# Tuning a nanobody against a HigB toxin, swap by swap

The starting design was a 117-residue nanobody, set against a HigB family toxin from a bacterial type II toxin-antitoxin system.

Target: MHIISRKKLLEAAREHGGIDAPLDSWYRTAKSAQWKNLQEVRQTYSYADGVPVGERVFTVFNISGNSFRLVTEIYYDDQTILIRHVLTHAEYDKGGWKK

Starting nanobody: QVQLVESGGGLVQPGGSLRLSCAASRSDVTYFVSGWYRQAPGKERESVASHFLDGVTKYADSVKGRFTISRDNAKNTVYLQMNSLKPEDTAVYYCTTVVVGARRRSWGQGTQVTVSS

Predicted structure:
């Protein structure tokens, strides 16, 4: 799928030590994927979560086990993933990213 | 609710050129993809060209090397430069976009392009 953008993942890896390899692994998997819905995402990432916020739906991935959350928006018809946030588990649980 | 205003269609001879324009009404949103679809009589609507937020472009195989999509962010306008036009390019051309956070694609009313002697 088309990922907008790898730059945001690289920036997150510079800010948070130790997540460059797991983020790169996610990027390579997602880039080569052709997911059509959350069910297909979950065949690869069984813990991926679809989080509705108003009319928007975010797809959230676990990175480095439960240490980080990768928050995305997936436009399946356009085969495109927008990178929204890379958060620590604590930042994600506070819910500020839902604004 | 994005309104798309298309222009630049018309009648042109084979081998000729046209430039289509599509102005989007809102400047307070992010357009993650904008582009052109076309529909010829008796055929299904097909994607022609797409321009993504990160500057990546994609083209249908039938138009590669002849058509160029570009975007003027200051004007919220996307362009389709159509060169070396062929009779098979005759169609209604629809501008389209998806706004970040929207669940639905927005469409223009279409502009006729006719390539004939």
């Amino acid at each position: 799928m088309h990922i907008i953008s790898r730059k945001k993942l690289l920036e997150a890896a510079r800010e948070h030590g130790g997540i460059d390899a797991p983020l790169d692994s996610w990027y390579r998997t997602a880039k080569s994927a052709q997911w059509k819905n959350l069910q297909e995402v979950r065949q690869t990432y069984s813990y991926a979560d679809g989080v509705p916020v108003g009319e928007r739906v975010f797809t959230v991935f676990n990175i480095s086990g439960n240490s980080f959350r990768l928050v995305t928006e997936i436009y399946y018809d356009d085969q495109t993933i927008l990178i929204r946030h890379v958060l620590t588990h604590a930042e994600y649980d506070k819910g500020g990213w839902k604004k | 609710q994005v309104q798309l205003v298309e222009s630049g269609g018309g009648l042109v001879q084979p081998g000729g050129s046209l430039r289509l324009s599509c102005a989007a009404s809102r400047s307070d949103v992010t357009y993650f993809v904008s582009g052109w679809y076309r529909q010829a009589p008796g055929k299904e609507r097909e994607s022609v060209a797409s321009h993504f937020l990160d500057g990546v472009t994609k083209y249908a195989d039938s138009v590669k090397g002849r058509f160029t999509i570009s975007r003027d962010n200051a004007k919220n306008t996307v362009y389709l430069q159509m060169n070396s036009l062929k009779p098979e390019d005759t169609a209604v051309y629809y501008c389209t976009t998806v706004v970040v956070g929207a669940r639905r694609r927005s469409w223009g009313q279409g502009t006729q392009v006719t390539v004939s002697s």

Numbering is sequential along each chain, not an antibody scheme. Every structure and outcome here was computed, so these are informed guesses rather than measurements.

All three binding loops touched the toxin. In CDR1, F32 lay against the target's Y75, D78, T80 and L82. In CDR2, F52, L53, D54 and V56 gathered around the target's H2 and I4, with D54 hydrogen bonding to H2. In CDR3, V98 rested on the target's Y75, V100 rested on its L82, G101 offered a backbone hydrogen bond to its Y75, and R105 formed a salt bridge with its D78.

Each variant added one swap to the best design so far, the incumbent, and was compared with it.

## 1. D to V at position 54

With D to V at position 54, the nanobody was predicted to grip far worse. The aspartate had hydrogen bonded to the target's H2 and leaned on I4. Valine's side chain cannot make that bond, a possible cause, though the variant had no reliable placement to inspect.

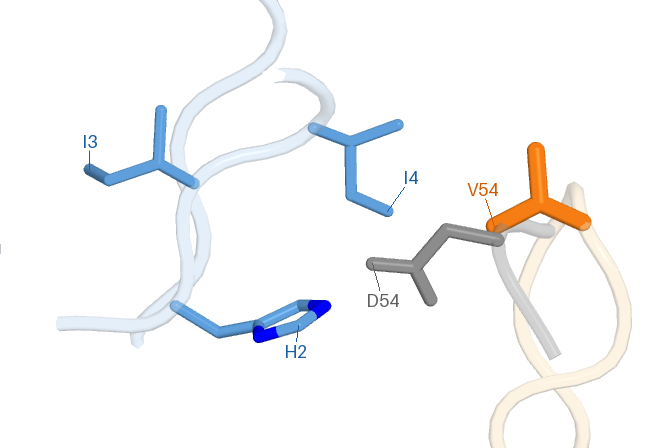
D to V at binder position 54 near target H2, I3 and I4, with the old side chain gray, the new one orange and target residues blue. The close-ups each come from a single predicted structure, whose polar contacts are dashed; the text counts only contacts that most of the models share.

## 2. F to S at position 52

In the models, F to S at position 52 appeared to compromise binding severely. The ring had covered the target's H2 and I4, and with serine no convincing complex emerged. A small polar side chain probably could not replace that broad nonpolar surface.

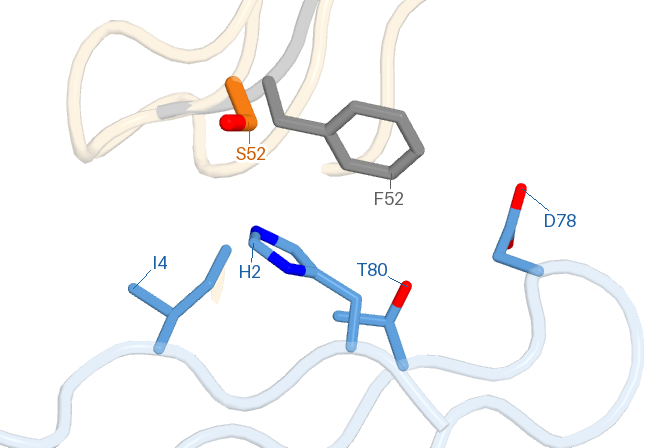
F to S at binder position 52, with target H2, I4, D78 and T80.

## 3. V to L at position 100

V to L at position 100 yielded a looser predicted binder. Leucine touched the target's L82 as valine had, and the binder's F52 picked up target T80, but F32 lost L82. The longer side chain may have crowded its CDR1 neighbor.

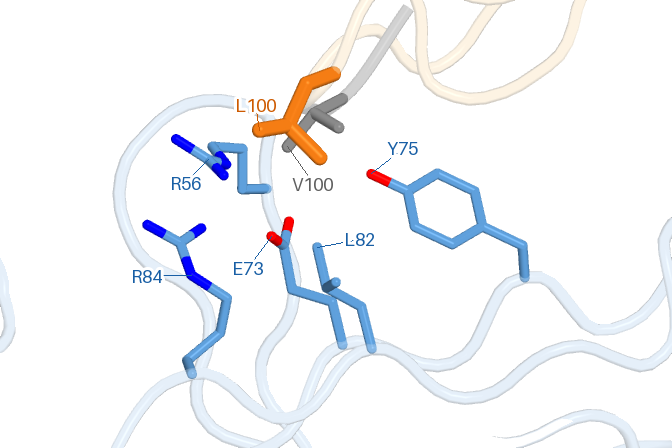
V to L at binder position 100, with target R56, E73, Y75, L82 and R84.

## 4. R to Y at position 103

R to Y at position 103 neither helped nor hurt computed binding. Arginine had only grazed the target's E55, R56 and V57. Tyrosine lay against target R56 and Y75 and hydrogen bonded to E73 and the V57 backbone. Why these additions brought no gain was unclear, and arginine stayed.

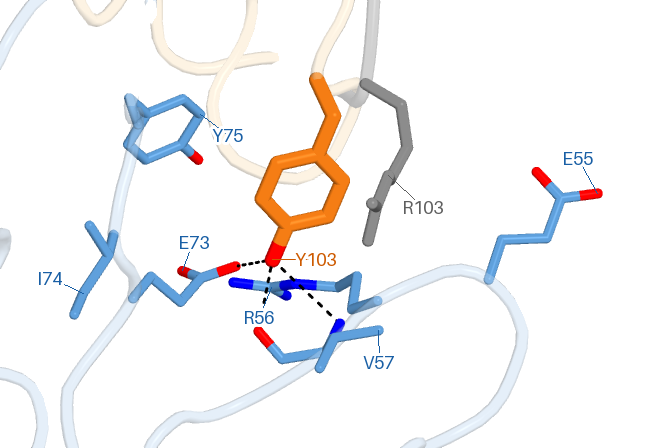
R to Y at binder position 103, with target E55, R56, V57, E73, I74 and Y75.

## 5. G to E at position 101

G to E at position 101 was predicted to underperform the incumbent. The backbone bond to target Y75 vanished, and glutamate merely brushed target R56. The binder's F52 traded target I4 for D78 and its R103 reached Y75, while F32 and V100 both lost L82. Adding a side chain seemed to disturb the wider fit.

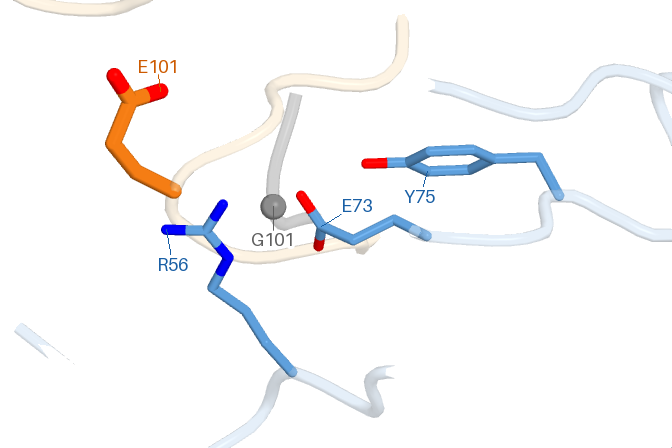
G to E at binder position 101, with target R56, E73 and Y75.

## 6. V to L at position 33

With V to L at position 33, the nanobody was predicted to grip better. Valine had scarcely reached the target's D78, whereas leucine settled against it and the binder's F32 gave up that contact. The extra length plausibly filled a gap. This variant became the incumbent.

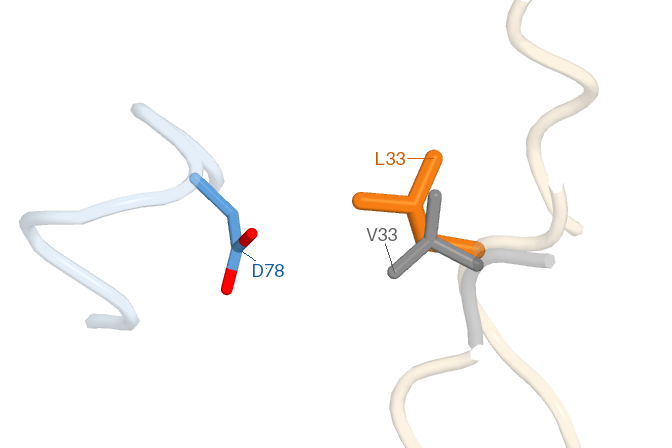
V to L at binder position 33, with target D78.

## 7. D to N at position 54

D to N at position 54 appeared to weaken modelled binding sharply, leaving no dependable pose. Asparagine has nearly aspartate's shape and can still hydrogen bond, but it is neutral. That suggested the negative charge mattered beside the target's H2.

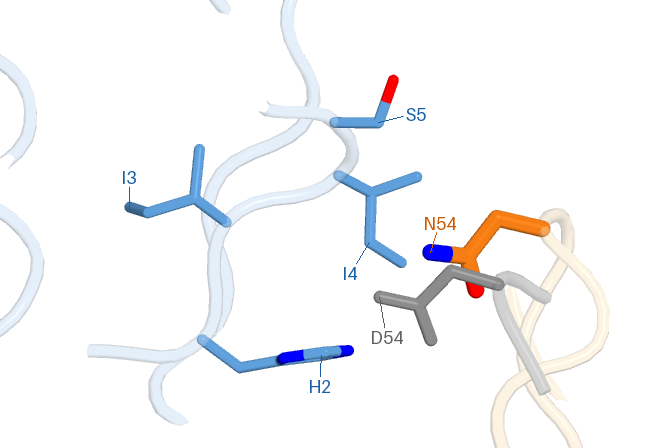
D to N at binder position 54, with target H2, I3, I4 and S5.

## 8. D to E at position 54

D to E at position 54 yielded a much looser predicted binder, again without a trustworthy placement. Glutamate keeps the charge but is one carbon longer. Aspartate's fit against the target's H2 and I4 apparently depended on length too.

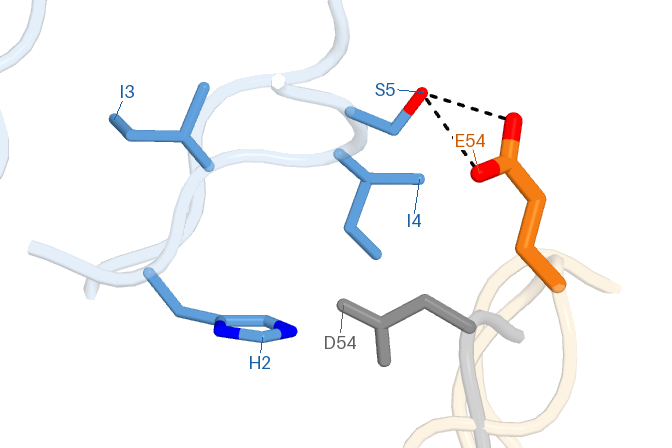
D to E at binder position 54, with target H2, I3, I4 and S5.

## 9. F to Q at position 52

F to Q at position 52 hurt computed binding badly, and the complex could not be placed with confidence. Glutamine is larger than serine, but still polar and also flexible. The target's H2 and I4 seemed to prefer a flat, hydrophobic partner.

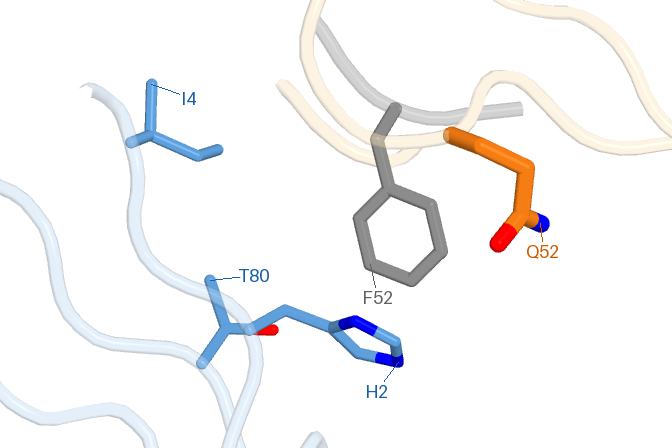
F to Q at binder position 52, with target H2, I4 and T80.

## 10. F to L at position 32

F to L at position 32 was predicted to outperform the incumbent. Leucine touched the same target residues as the ring had: Y75, T80 and L82. The contacts did not explain the gain, though a smaller hydrophobic group may have nestled more easily. L32 was carried forward with L33.

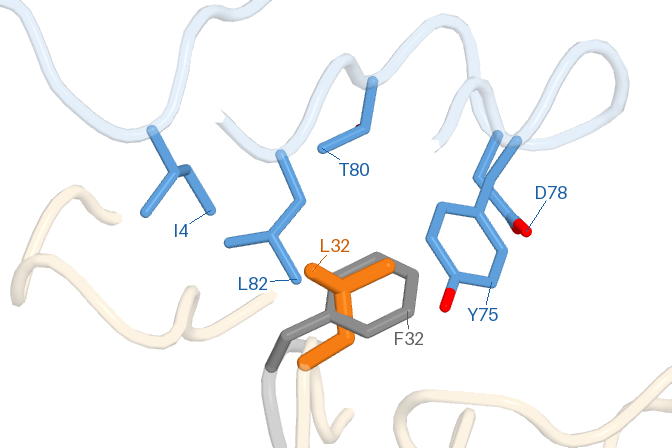
F to L at binder position 32, with target I4, Y75, D78, T80 and L82.

## 11. V to Y at position 56

With V to Y at position 56, the predicted grip was about the same. Both side chains rested on the target's H2, and the ring found no new partner. There seemed to be room for bulk but no reward, so valine remained.

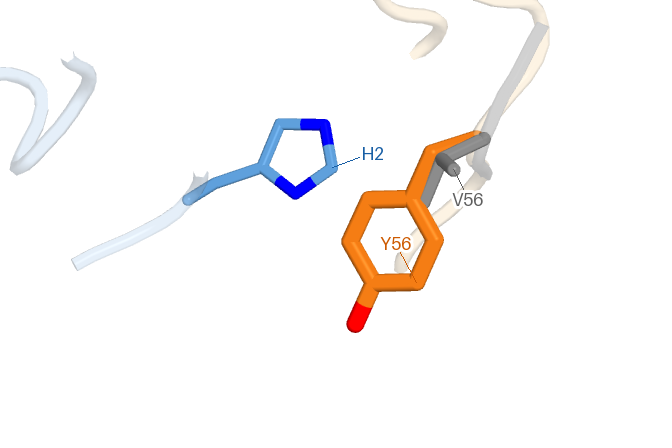
V to Y at binder position 56, with target H2.

## 12. G to Q at position 101

In the models, G to Q at position 101 appeared to compromise binding. Glutamine lost the backbone bond to target Y75 and only skimmed target E55 and R56, while the binder's L32 slipped off L82. Since glutamine is neutral, charge alone probably did not explain glutamate's earlier result.

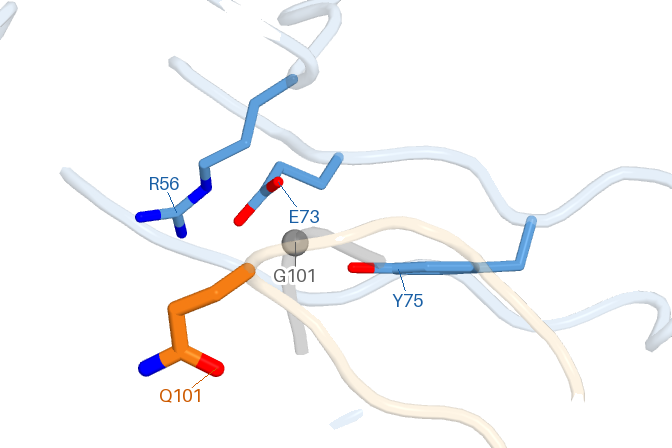
G to Q at binder position 101, with target R56, E73 and Y75.

## 13. G to Y at position 101

G to Y at position 101 yielded a looser predicted binder. Tyrosine kept the backbone bond to target Y75, lay against target R56 and R84, and hydrogen bonded to R84. Yet every replacement for this glycine pulled binder position 32 off target L82, hinting that the loop needed glycine's compactness or backbone freedom.

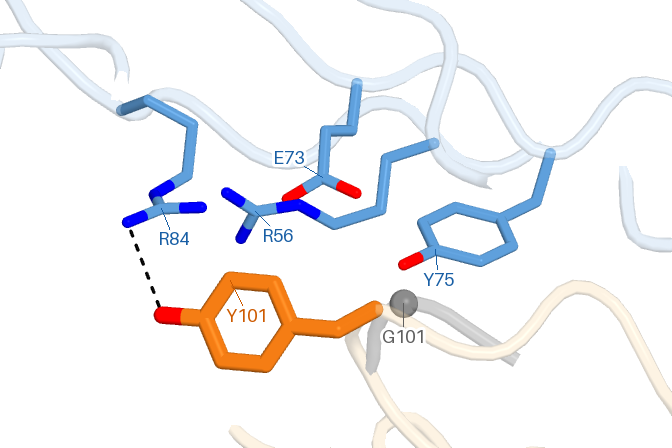
G to Y at binder position 101, with target R56, E73, Y75 and R84.

## 14. V to Y at position 100

V to Y at position 100 greatly hurt computed binding. Tyrosine kept the target's L82, pressed against R56 and R84, and hydrogen bonded to both arginines and E73. However, the binder's L32 lost target T80 and L82. The new polar contacts apparently could not repay that disrupted packing.

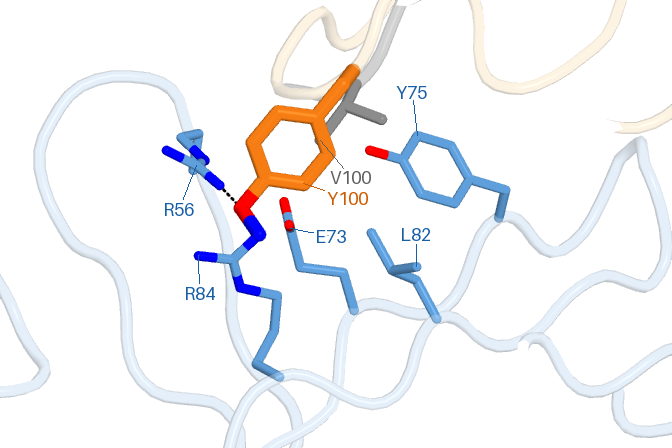
V to Y at binder position 100, with target R56, E73, Y75, L82 and R84.

## 15. R to K at position 103

R to K at position 103 was predicted to match the incumbent. In this background, arginine hydrogen bonded to the backbone of target E55, while lysine simply rested against that residue. As with tyrosine, the side chain here seemed to matter little, and arginine was retained.

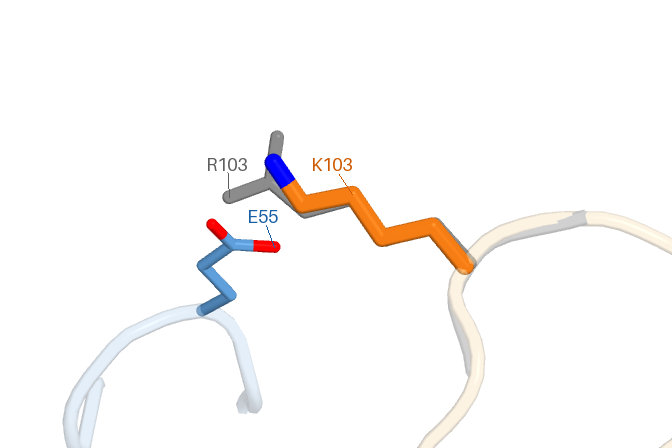
R to K at binder position 103, with target E55.

## 16. D to N at position 54

With D to N at position 54, now alongside L32, the nanobody was predicted to grip worse. The drop was milder than before, and asparagine kept both the hydrogen bond to target H2 and the contact with I4. Contacts alone could not explain the loss, which again pointed toward charge.

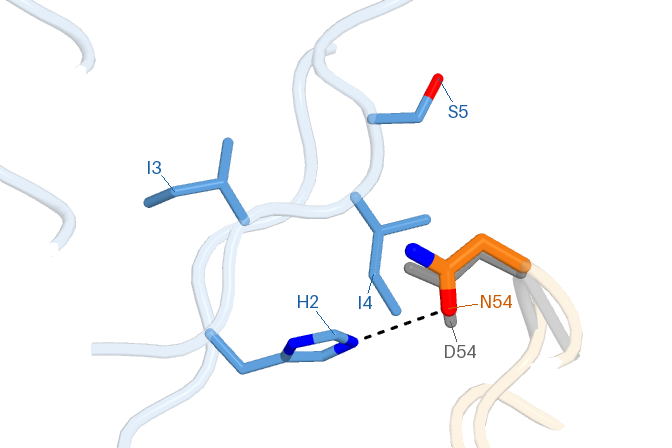
D to N at binder position 54, with target H2, I3, I4 and S5.

## 17. V to A at position 100

V to A at position 100 appeared to weaken modelled binding. Alanine gained a backbone hydrogen bond to the target's R56 but no longer reached L82. With larger residues also faring worse, valine looked well sized to touch L82 without displacing binder position 32.

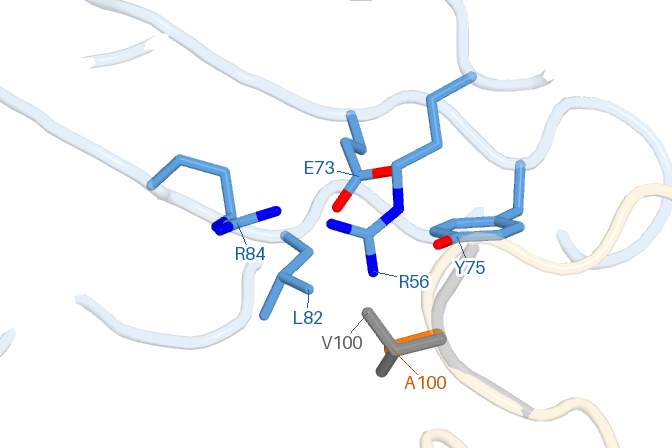
V to A at binder position 100, with target R56, E73, Y75, L82 and R84.

## 18. R to Y at position 105

R to Y at position 105 yielded a looser predicted binder. Packing and a hydrogen bond replaced the salt bridge to target D78. The binder's R103 gained bonds to the backbone of target V57 and I74, but L32 lost L82. Both the missing charge pair and the shifted fit could have contributed.

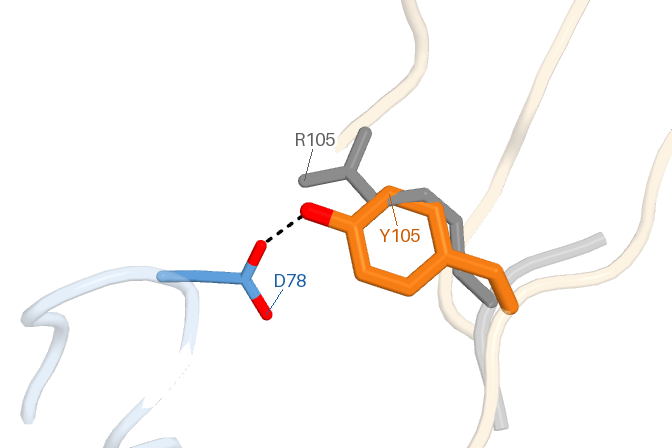
R to Y at binder position 105, with target D78.

## 19. V to R at position 98

V to R at position 98 helped computed binding. Arginine kept valine's contact with the target's Y75 and extended to D78, packing against it and forming a salt bridge. Its long carbon stem and positive tip plausibly suited an aromatic ring beside an acid. This variant became the incumbent.

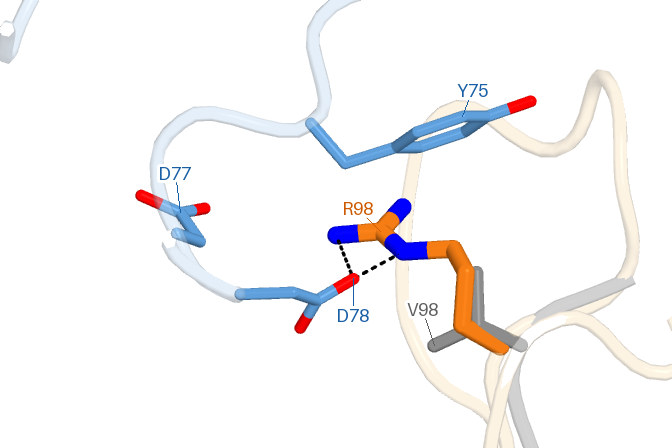
V to R at binder position 98, with target Y75, D77 and D78.

## What this target wants

The best design combined F to L at position 32, V to L at position 33 and V to R at position 98. It had a confidently modelled interface and was predicted to bind far better than the start.

Final nanobody: QVQLVESGGGLVQPGGSLRLSCAASRSDVTYLLSGWYRQAPGKERESVASHFLDGVTKYADSVKGRFTISRDNAKNTVYLQMNSLKPEDTAVYYCTTRVVGARRRSWGQGTQVTVSS

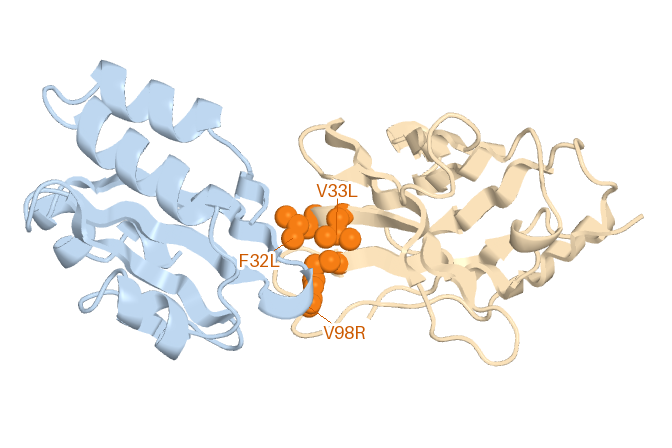
The final complex, with the target pale blue, the binder pale orange and the changed side chains as orange spheres.

At the target's H2 and I4, the predictions favor a hydrophobic ring at binder position 52 and a short acid at 54. Polar replacements for F52, and changes to the charge or length of D54, fared poorly.

Around the target's Y75, T80 and L82, they favor a compact fit: leucine at binder position 32, valine at 100 and glycine at 101. At the target's D78, they favor leucine at binder position 33 and positively charged arginines at 98 and 105. Binder positions 56 and 103 tolerated the swaps tried without gaining from them.

Above all, the predictions argue against adding bulk at binder positions 100 and 101 for the sake of extra hydrogen bonds. Every variant that separated binder position 32 from the target's L82 was predicted to bind worse, whatever it gained elsewhere.